Side-chain requirements of a nanobody binding site on a NUDIX hydrolase

The surface covered by the nanobody (VHH) lay on a NUDIX hydrolase from Saprospirales, or possibly one domain of it. It comprised a proline-rich loop, a glycine-containing loop and strands bearing aromatic side chains.

Target sequence: MVILRHQQHFLLLKRIKPPYVGSYLPVGGKLEPFEDPRTAAIRELKEETGLEITALKYGGSLMESSPIDYNWQCNIYIADIDFIVPPPCPEGDLEWIAFADVPNVPTPPTDFTVYQYLMEEKPFAFNAVYDAEMNLVFMDEELTGIRILG

Starting nanobody sequence: QVQLQESGGGLVQTGGSLRLSCKASGRSPSSYDMAWSRQAPGKQREFVASINHDGRYTYYSGSVKGRFTVSRDNAKETVYLQMNDLKPEDSAVYYCAAWPLLSFSPYDDDLTYWGRGTQVTVSS

Co-folded model of the target and the binder:
């Protein structure tokens, strides 16, 4: 995933299509076979937005699991960009969200913590565990051993 | 596992109305975002409308905006598509789909559940 930043704002995707209809997410996608996560992030950013940005900083990782046969690992990159008028995106509407407004927009439950760590420029490796109903049971920050949620 | 069953399709004249239902069984649909898609013969499946898990956010494709309304009744585990001012180009098999909440990854298609579809035919 790639989070686009300009000063005190993120450029986030308000999803029109499932999943997370109406929620604000980063741009991203699955790795292709034999593709490294940085290459995938650059490719997905171009595919979803048309932006050709290669100067990515690594922000951290989010690991997720659930008893419903769900295991996921996400590599999260940051790109500092100049302000742009948000380009069209097939998956929804790209919008500039000020850091102060991030708590006021709908996000997936773990994304808010990711945005907070990125705003504070703190490294992270989150381990998020869900139950069979996909309710968050807990989330640990593995680099520090701190329980963040749960 | 969630299972989805569409109903309410049929034959209707141009300008008419239909209401589709999508009944969920298994896990509660209040845990899922839902969407309607449609597929006409020889065409690719296209997005019609979406609704989030509690019904606060709805979205429509440009071709149906202002004519179709998606809604949900989570107590009945049902999502509806009210289709008004129907046109011949609305003729298709209509599918409902469910997607689990709370995953950071919108890119895991293995978590999407699809119904069997219901035929809508709009005569001129």
């Amino acid at each position: 995933m790639v989070i686009l930043r300009h000063q005190q704002h993120f450029l986030l995707l308000k999803r029109i299509k499932p999943p997370y209809v109406g929620s604000y997410l980063p741009v991203g996608g699955k790795l292709e076979p034999f593709e490294d996560p940085r290459t995938a992030a650059i490719r997905e950013l171009k595919e979803e937005t048309g932006l050709e940005i290669t100067a990515l900083k690594y922000g951290g990782s989010l690991m997720e699991s659930s008893p419903i046969d769900y295991n996921w690992q996400c590599n999260i990159y940051i790109a500092d960009i100049d302000f742009i008028v948000p380009p069209p995106c097939p998956e929804g509407d790209l919008e500039w969200i000020a850091f102060a407004d991030v708590p006021n927009v709908p996000t997936p439950p773990t994304d808010f913590t990711v945005y907070q760590y990125l705003m504070e420029e703190k490294p992270f490796a989150f381990n998020a565990v869900y139950d069979a109903e996909m309710n968050l049971v807990f989330m640990d920050e593995e680099l520090t051993g701190i329980r963040i949620l749960g | 596992q969630v299972q989805l069953q569409e109903s309410g399709g049929g034959l209707v004249q141009t300008g008419g109305s239909l209401r589709l239902s999508c009944k969920a069984s298994g896990r509660s649909p209040s845990s899922y975002d839902m969407a309607w898609s449609r597929q006409a013969p020889g065409k690719q499946r296209e997005f019609v409308a979406s609704i989030n898990h509690d019904g606060r956010y709805t979205y429509y494709s440009g071709s149906v905006k202002g004519r179709f309304t998606v809604s949900r009744d989570n107590a009945k585990e049902t999502v509806y598509l009210q289709m008004n001012d129907l046109k011949p180009e609305d003729s298709a098999v209509y599918y409902c789909a469910a997607w689990p909440l709370l995953s950071f990854s919108p890119y895991d298609d293995d978590l999407t559940y699809w119904g069997r579809g219901t035929q809508v035919t709009v005569s001129s």

Numbering runs sequentially along each chain, without an antibody scheme. At the start, the binder's CDR1, CDR2 and framework lay against target residues I16 to G22, while CDR3 reached toward target K30, Y70, W72 and M134. Every structure, gain, loss and unchanged result below was computed rather than measured. All edits were to the binder, and each variant was compared with the working design, the best up to that point.

1. The first variant combined Y57K in CDR2 with F104L in CDR3. Y57 had rested on target G22 and P106, and F104 on target M1, L62, C74 and D111. The pair was predicted to be deleterious. No reliable binding pose emerged, so the loss could not be traced to either edit.

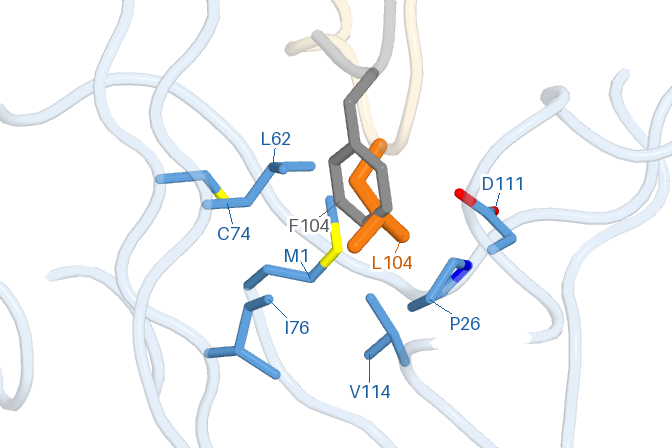
F104L near target M1, L62, C74 and D111, with the old side chain gray, the new one orange and target residues blue. Only one of the repeated predictions is pictured each time, with dashes for its possible hydrogen bonds; the description keeps to bonds found in a majority of the models.

2. W99Y and F104G both reduced aromatic bulk in CDR3, where W99 had lain against target P18 and P19, and F104 against the patch around target L62. This variant was far superior by the score and became the working design. Y99 kept the proline contacts, G104 made a backbone hydrogen bond to target Y70, and CDR1 gained contacts with target E133 and M134. Glycine may have let the loop settle closer, although the edits were not separated.

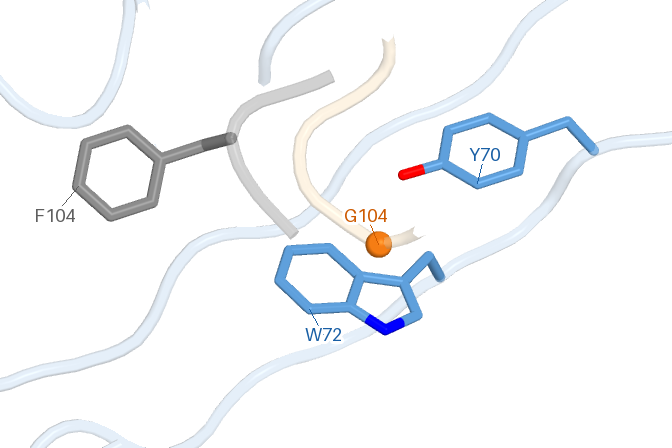
F104G near target Y70 and W72, with the old binder laid onto the new pose.

3. G104Y was paired with P106A. The glycine had bonded to target Y70, and the binder's proline had touched target R15, P19, Y20 and L25. A strongly deleterious effect was predicted. Y104 lay against target E64, Y70 and W72, with its backbone now bonded to E64, while A106 touched only target R15. Binder S103 lost its side-chain bond to E64, suggesting that the new ring crowded its neighbour.

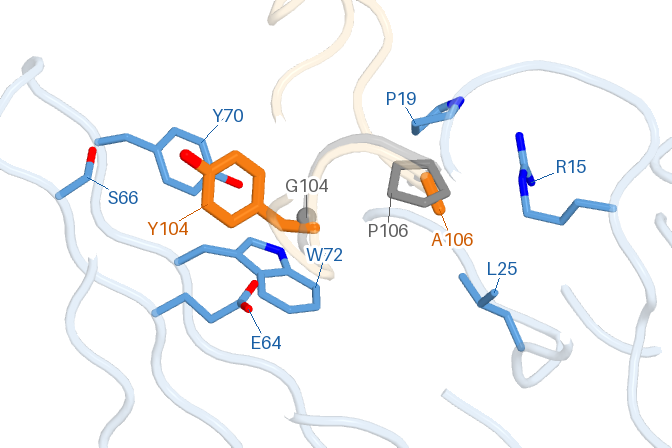
G104Y and P106A among target R15, P19, E64, Y70 and W72.

4. S50D placed a charge in CDR2, where serine had touched target P18, and P106I replaced the proline lying against target R15, P19, Y20 and L25. The result was far inferior by the score. The binder shifted, with D50 bonding to the backbone of target V21 and I106 meeting target W72. A carboxylate beside a largely nonpolar loop, or a branched residue within CDR3, could have forced the move.

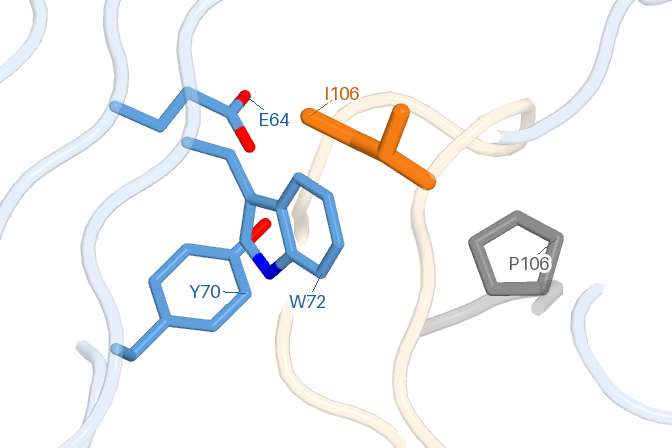
P106I near target E64, Y70 and W72, with the old binder laid onto the new pose.

5. L102R and D108I changed the charge of CDR3. L102 had nestled among target I68, Y70, Y130 and M134, and D108 had formed a salt bridge with target K30. Together they were predicted to be highly deleterious. R102 lost I68 and Y130, I108 moved to target W72, and binder D110 also lost its salt bridge to K30. Placing a charge in a hydrophobic site and giving up the ion pairs were both plausible costs.

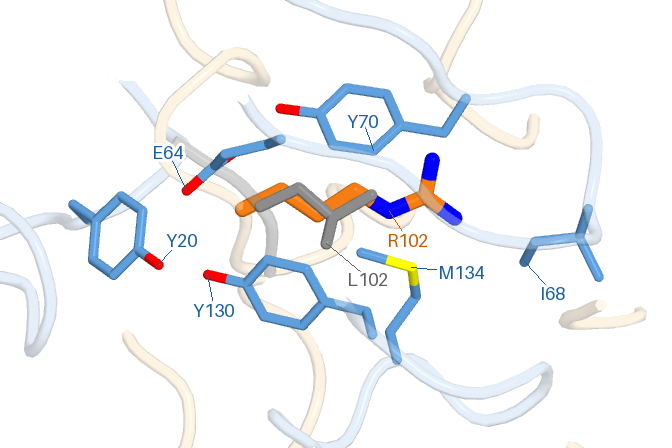
L102R among target Y20, I68, Y70, Y130 and M134.

6. R27Y altered a CDR1 residue that only grazed target I68, A132 and E133. It came with S103T, at a serine that hydrogen-bonded to target E64 and T110 and touched target W72. The combination was predicted to be neutral and was not retained. Y27 stayed peripheral, while T103 preserved the bonds and added contact with target M1, L62 and C74. Keeping the hydroxyl probably made this a conservative exchange.

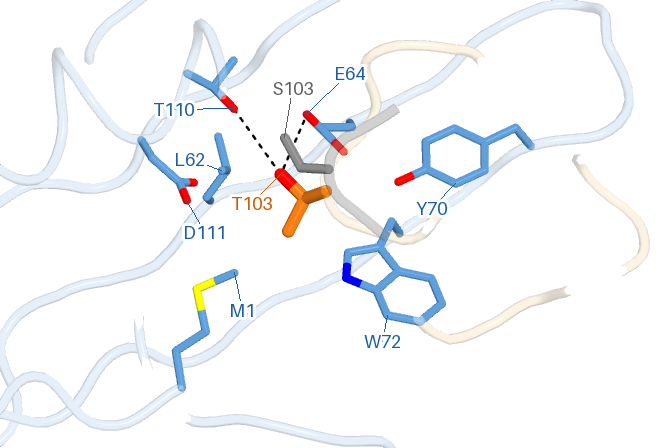
S103T near target L62, E64, W72 and T110.

7. S50G and S103L removed the hydroxyls of the serine beside target P18 and the serine bonded to target E64 and T110. By the score, this variant was inferior. G50 made no lasting contact. L103 spread across target M1, L62, E64, W72 and C74 but retained only the backbone bond to E64. The extra nonpolar contact apparently could not offset what the serines had supplied.

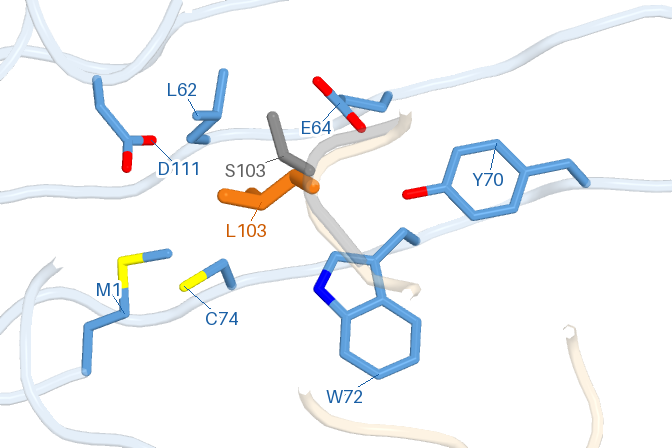
S103L among target M1, L62, E64, W72 and C74.

8. Y32R in CDR1 accompanied L102V. Both original residues had touched target M134, and L102 had also reached target I68, Y70 and Y130. The prediction was strongly deleterious. The complex could not be modelled with confidence, leaving open whether the added charge or the shorter side chain was responsible.

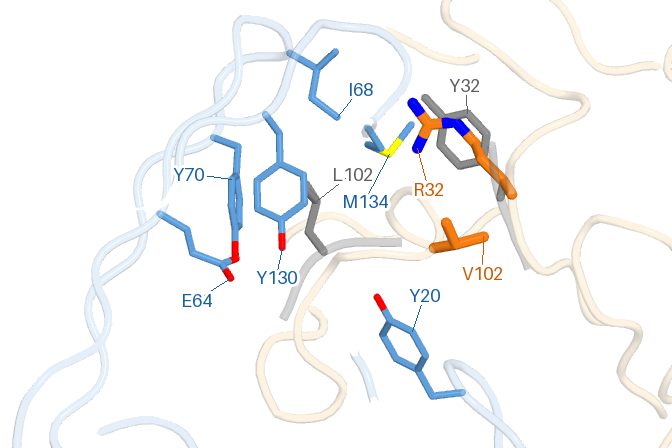
L102V and Y32R near target Y70, Y130 and M134, with the variant laid onto the earlier design's pose.

9. S31R lengthened a CDR1 residue that had touched target M134 and bonded to the backbone of target E133. S103G removed the side chain bonded to target E64 and T110. The variant proved inferior by the score. R31 added hydrogen bonds to target M134 and N135, whereas G103 kept only its backbone bond to E64. As with leucine, the missing hydroxyl offered a possible explanation.

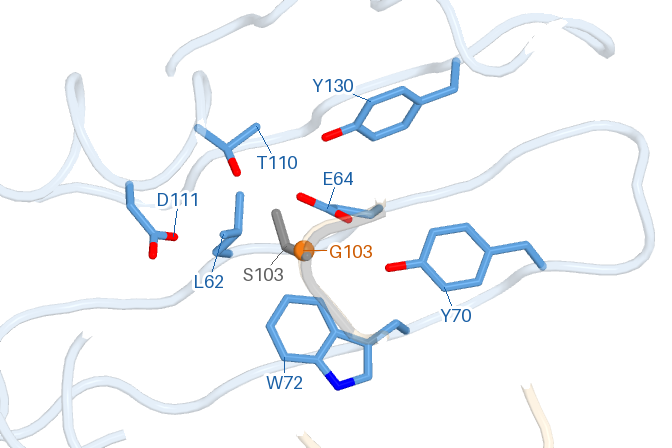
S103G near target E64, W72 and T110.

10. P100L and Y107W were both CDR3 edits. P100 had touched target M134, while Y107 had covered target M1, G28, G29 and W72 and bonded to the backbone of target P26. They were predicted to be beneficial and entered the working design. L100 stayed on M134, W107 lay over G28, G29 and W72, and binder D33 regained its hold on target V21. A broad indole may suit the exposed backbone of glycines, but releasing the proline's constraint could equally have helped.

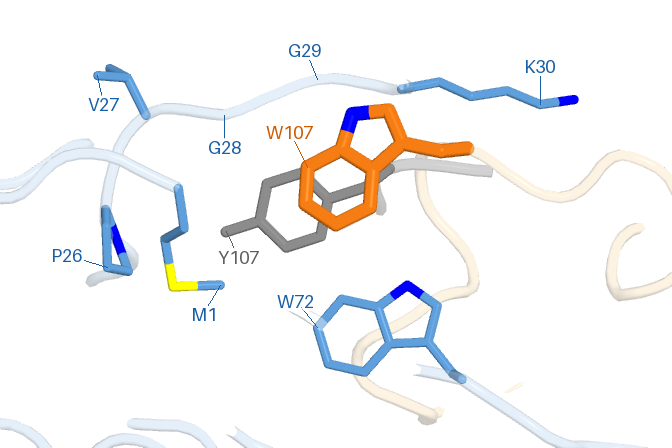
Y107W near target P26, G28, G29 and W72.

11. G104S alone added a small side chain to the residue whose backbone bonded to target Y70. This was predicted to be deleterious. S104 bonded to target D111 instead, while binder L102 lost its backbone bond to target Y20 and binder S103 left target W72. Since even serine disturbed its neighbours, the loop probably needed glycine's compactness or conformational freedom.

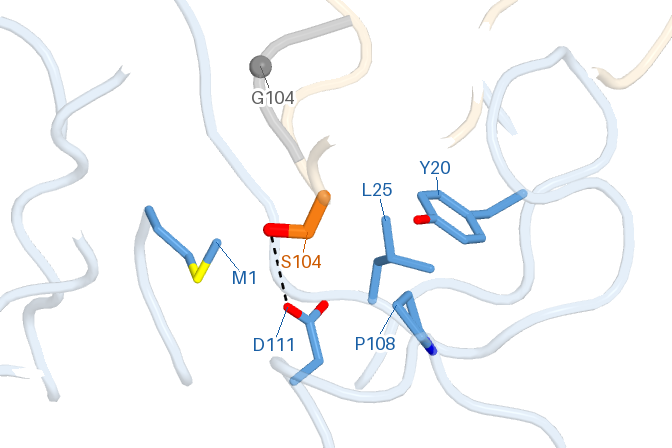
G104S near target Y20, L25 and D111, with the old binder laid onto the new pose.

12. G104Y was revisited alongside the reversion W107Y. G104 had bonded to target Y70, and W107 had covered target G28, G29 and W72. The score placed this variant below the working design. Y104 met W72 but lacked the Y70 bond, and Y107 retained only the glycine contacts. This agreed with a preference for glycine at 104, without isolating the value of the tryptophan.

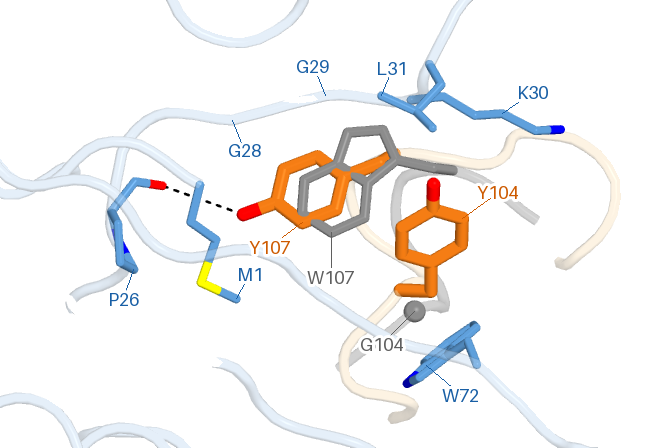
W107Y and G104Y near target G28, G29 and W72.

13. L102G, made alone, deleted the side chain lying against target Y70, Y130 and M134. A deleterious effect was predicted. G102 kept the backbone bond to target Y20 but none of the packing, and binder L101 lost its own bond to Y20. The leucine therefore seemed both to fill a hydrophobic site and to steady the loop.

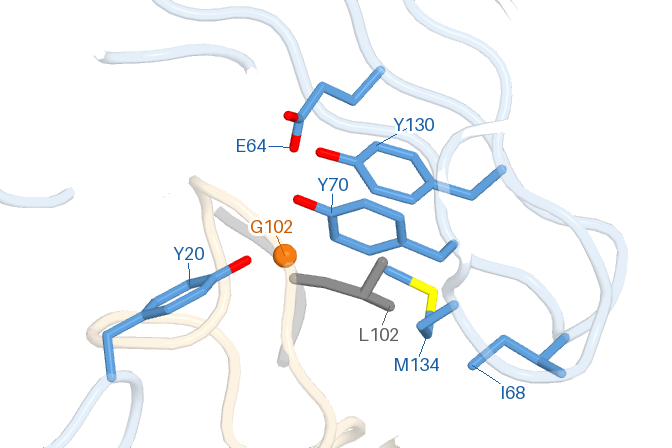
L102G among target Y20, Y70, Y130 and M134.

14. Y59V shrank a CDR2 residue spanning target I16, V21 and G22, while L102F enlarged the one against target Y70, Y130 and M134. The pair was inferior by the score. F102 kept those partners and added target S66 and I68, but V59 reached only I16, and binder D33, A35 and F47 lost packing on the proline-rich loop. The weakened cover of that loop may have outweighed any benefit from phenylalanine.

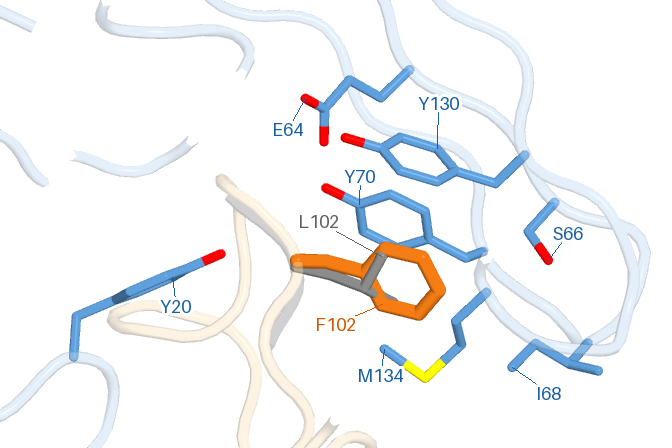
L102F among target S66, I68, Y70, Y130 and M134.

15. S50G was next combined with S105Y. In this working design, S50 bonded to the backbone of target I16 and touched target P18 and V21, while S105 in CDR3 touched target P19. The edits were predicted to be severely deleterious. Neither new residue held a stable contact, and binder F47 left target I16 and K17. Glycine presumably forfeited an anchor, and tyrosine may have been too large for the serine's place.

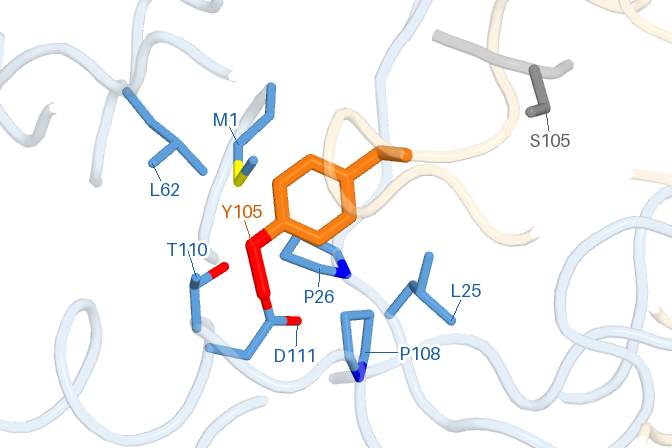
S105Y near target M1, L25, L62 and D111, with the old binder laid onto the new pose.

16. I51G alone changed a CDR2 residue that only brushed target V21. It ranked as inferior by the score. G51 remained just as marginal, and binder W107 gained target M1, so the contacts did not explain the loss. Isoleucine may have supported the nanobody's own fold.

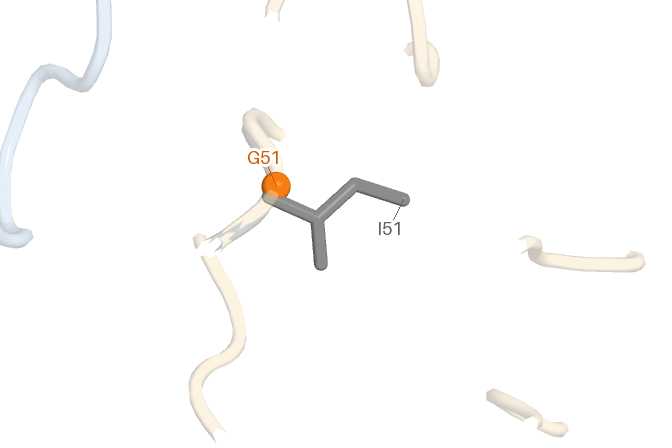
I51G, with no target residue close enough to be drawn.

17. S31G and S50L replaced the serine touching target M134 and the serine seated against target I16, P18 and V21. The predicted effect was markedly deleterious. G31 had no persistent partner, L50 touched only V21, and binder D33 lost its bonds to the backbone of target Y20 and V21. The leucine may have wedged the surfaces apart.

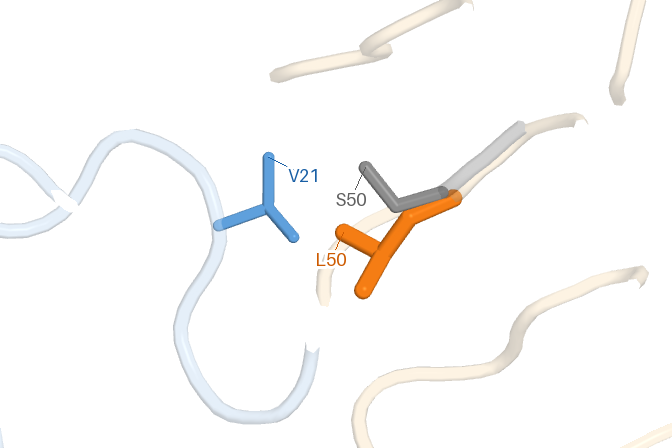
S50L beside target V21, with the old binder laid onto the new pose.

18. P106A was tested alone, at a binder proline that now touched only target P19. It was predicted to be beneficial and was adopted. A106 kept that contact, while binder S28 and S31 engaged target E133 and binder D33 packed against target P18. Alanine perhaps relaxed the loop without adding bulk. The loss in variant 3 thus more likely arose from G104Y, although the backgrounds differed.

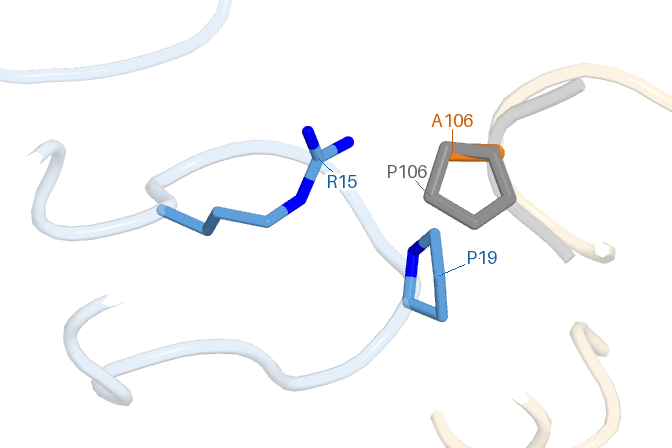
P106A beside target R15 and P19.

The best design overall was variant 18, carrying W99Y, P100L, F104G, P106A and Y107W, all in CDR3. It was far superior to the start by the score, and its interface was predicted with confidence.

Final nanobody sequence: QVQLQESGGGLVQTGGSLRLSCKASGRSPSSYDMAWSRQAPGKQREFVASINHDGRYTYYSGSVKGRFTVSRDNAKETVYLQMNDLKPEDSAVYYCAAYLLLSGSAWDDDLTYWGRGTQVTVSS

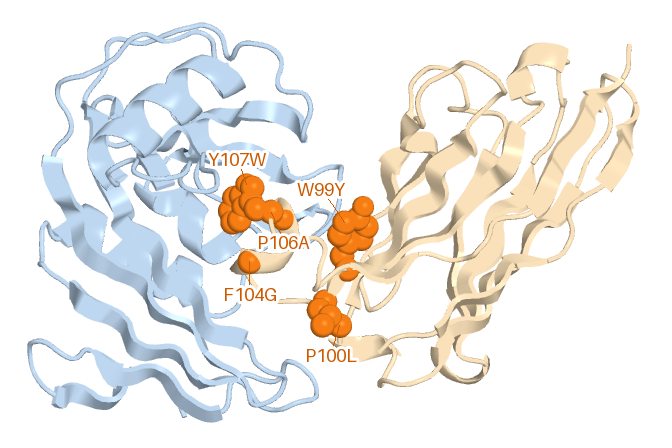
The whole final complex, with the target pale blue, the binder pale orange and side chains that differ from the start shown as orange spheres.

On this target, the predictions favored close cover of the loop from I16 to G22. Binder D33 and S50 supplied short polar groups for its backbone, while binder F47, Y57, Y59 and Y99 laid aromatic rings against it. In CDR3, they favored a hydrophobic leucine at 102 against target Y70, Y130 and M134, a small hydroxyl-bearing residue at 103 for target E64, and glycine at 104 beside target Y70. Small residues at binder 105 and 106 suited target P19, and a broad aromatic at binder 107 suited target G28, G29 and W72.

The clearest warnings, from single edits, were against adding a side chain at binder 104 or stripping those at 51 and 102. Paired edits also argued, less directly, against replacing binder S50, placing a charge at 102, losing the hydroxyl at 103 or introducing bulk at 105 and 106. Extra contacts generally brought no predicted benefit when they came at the expense of existing hydrogen bonds or packing.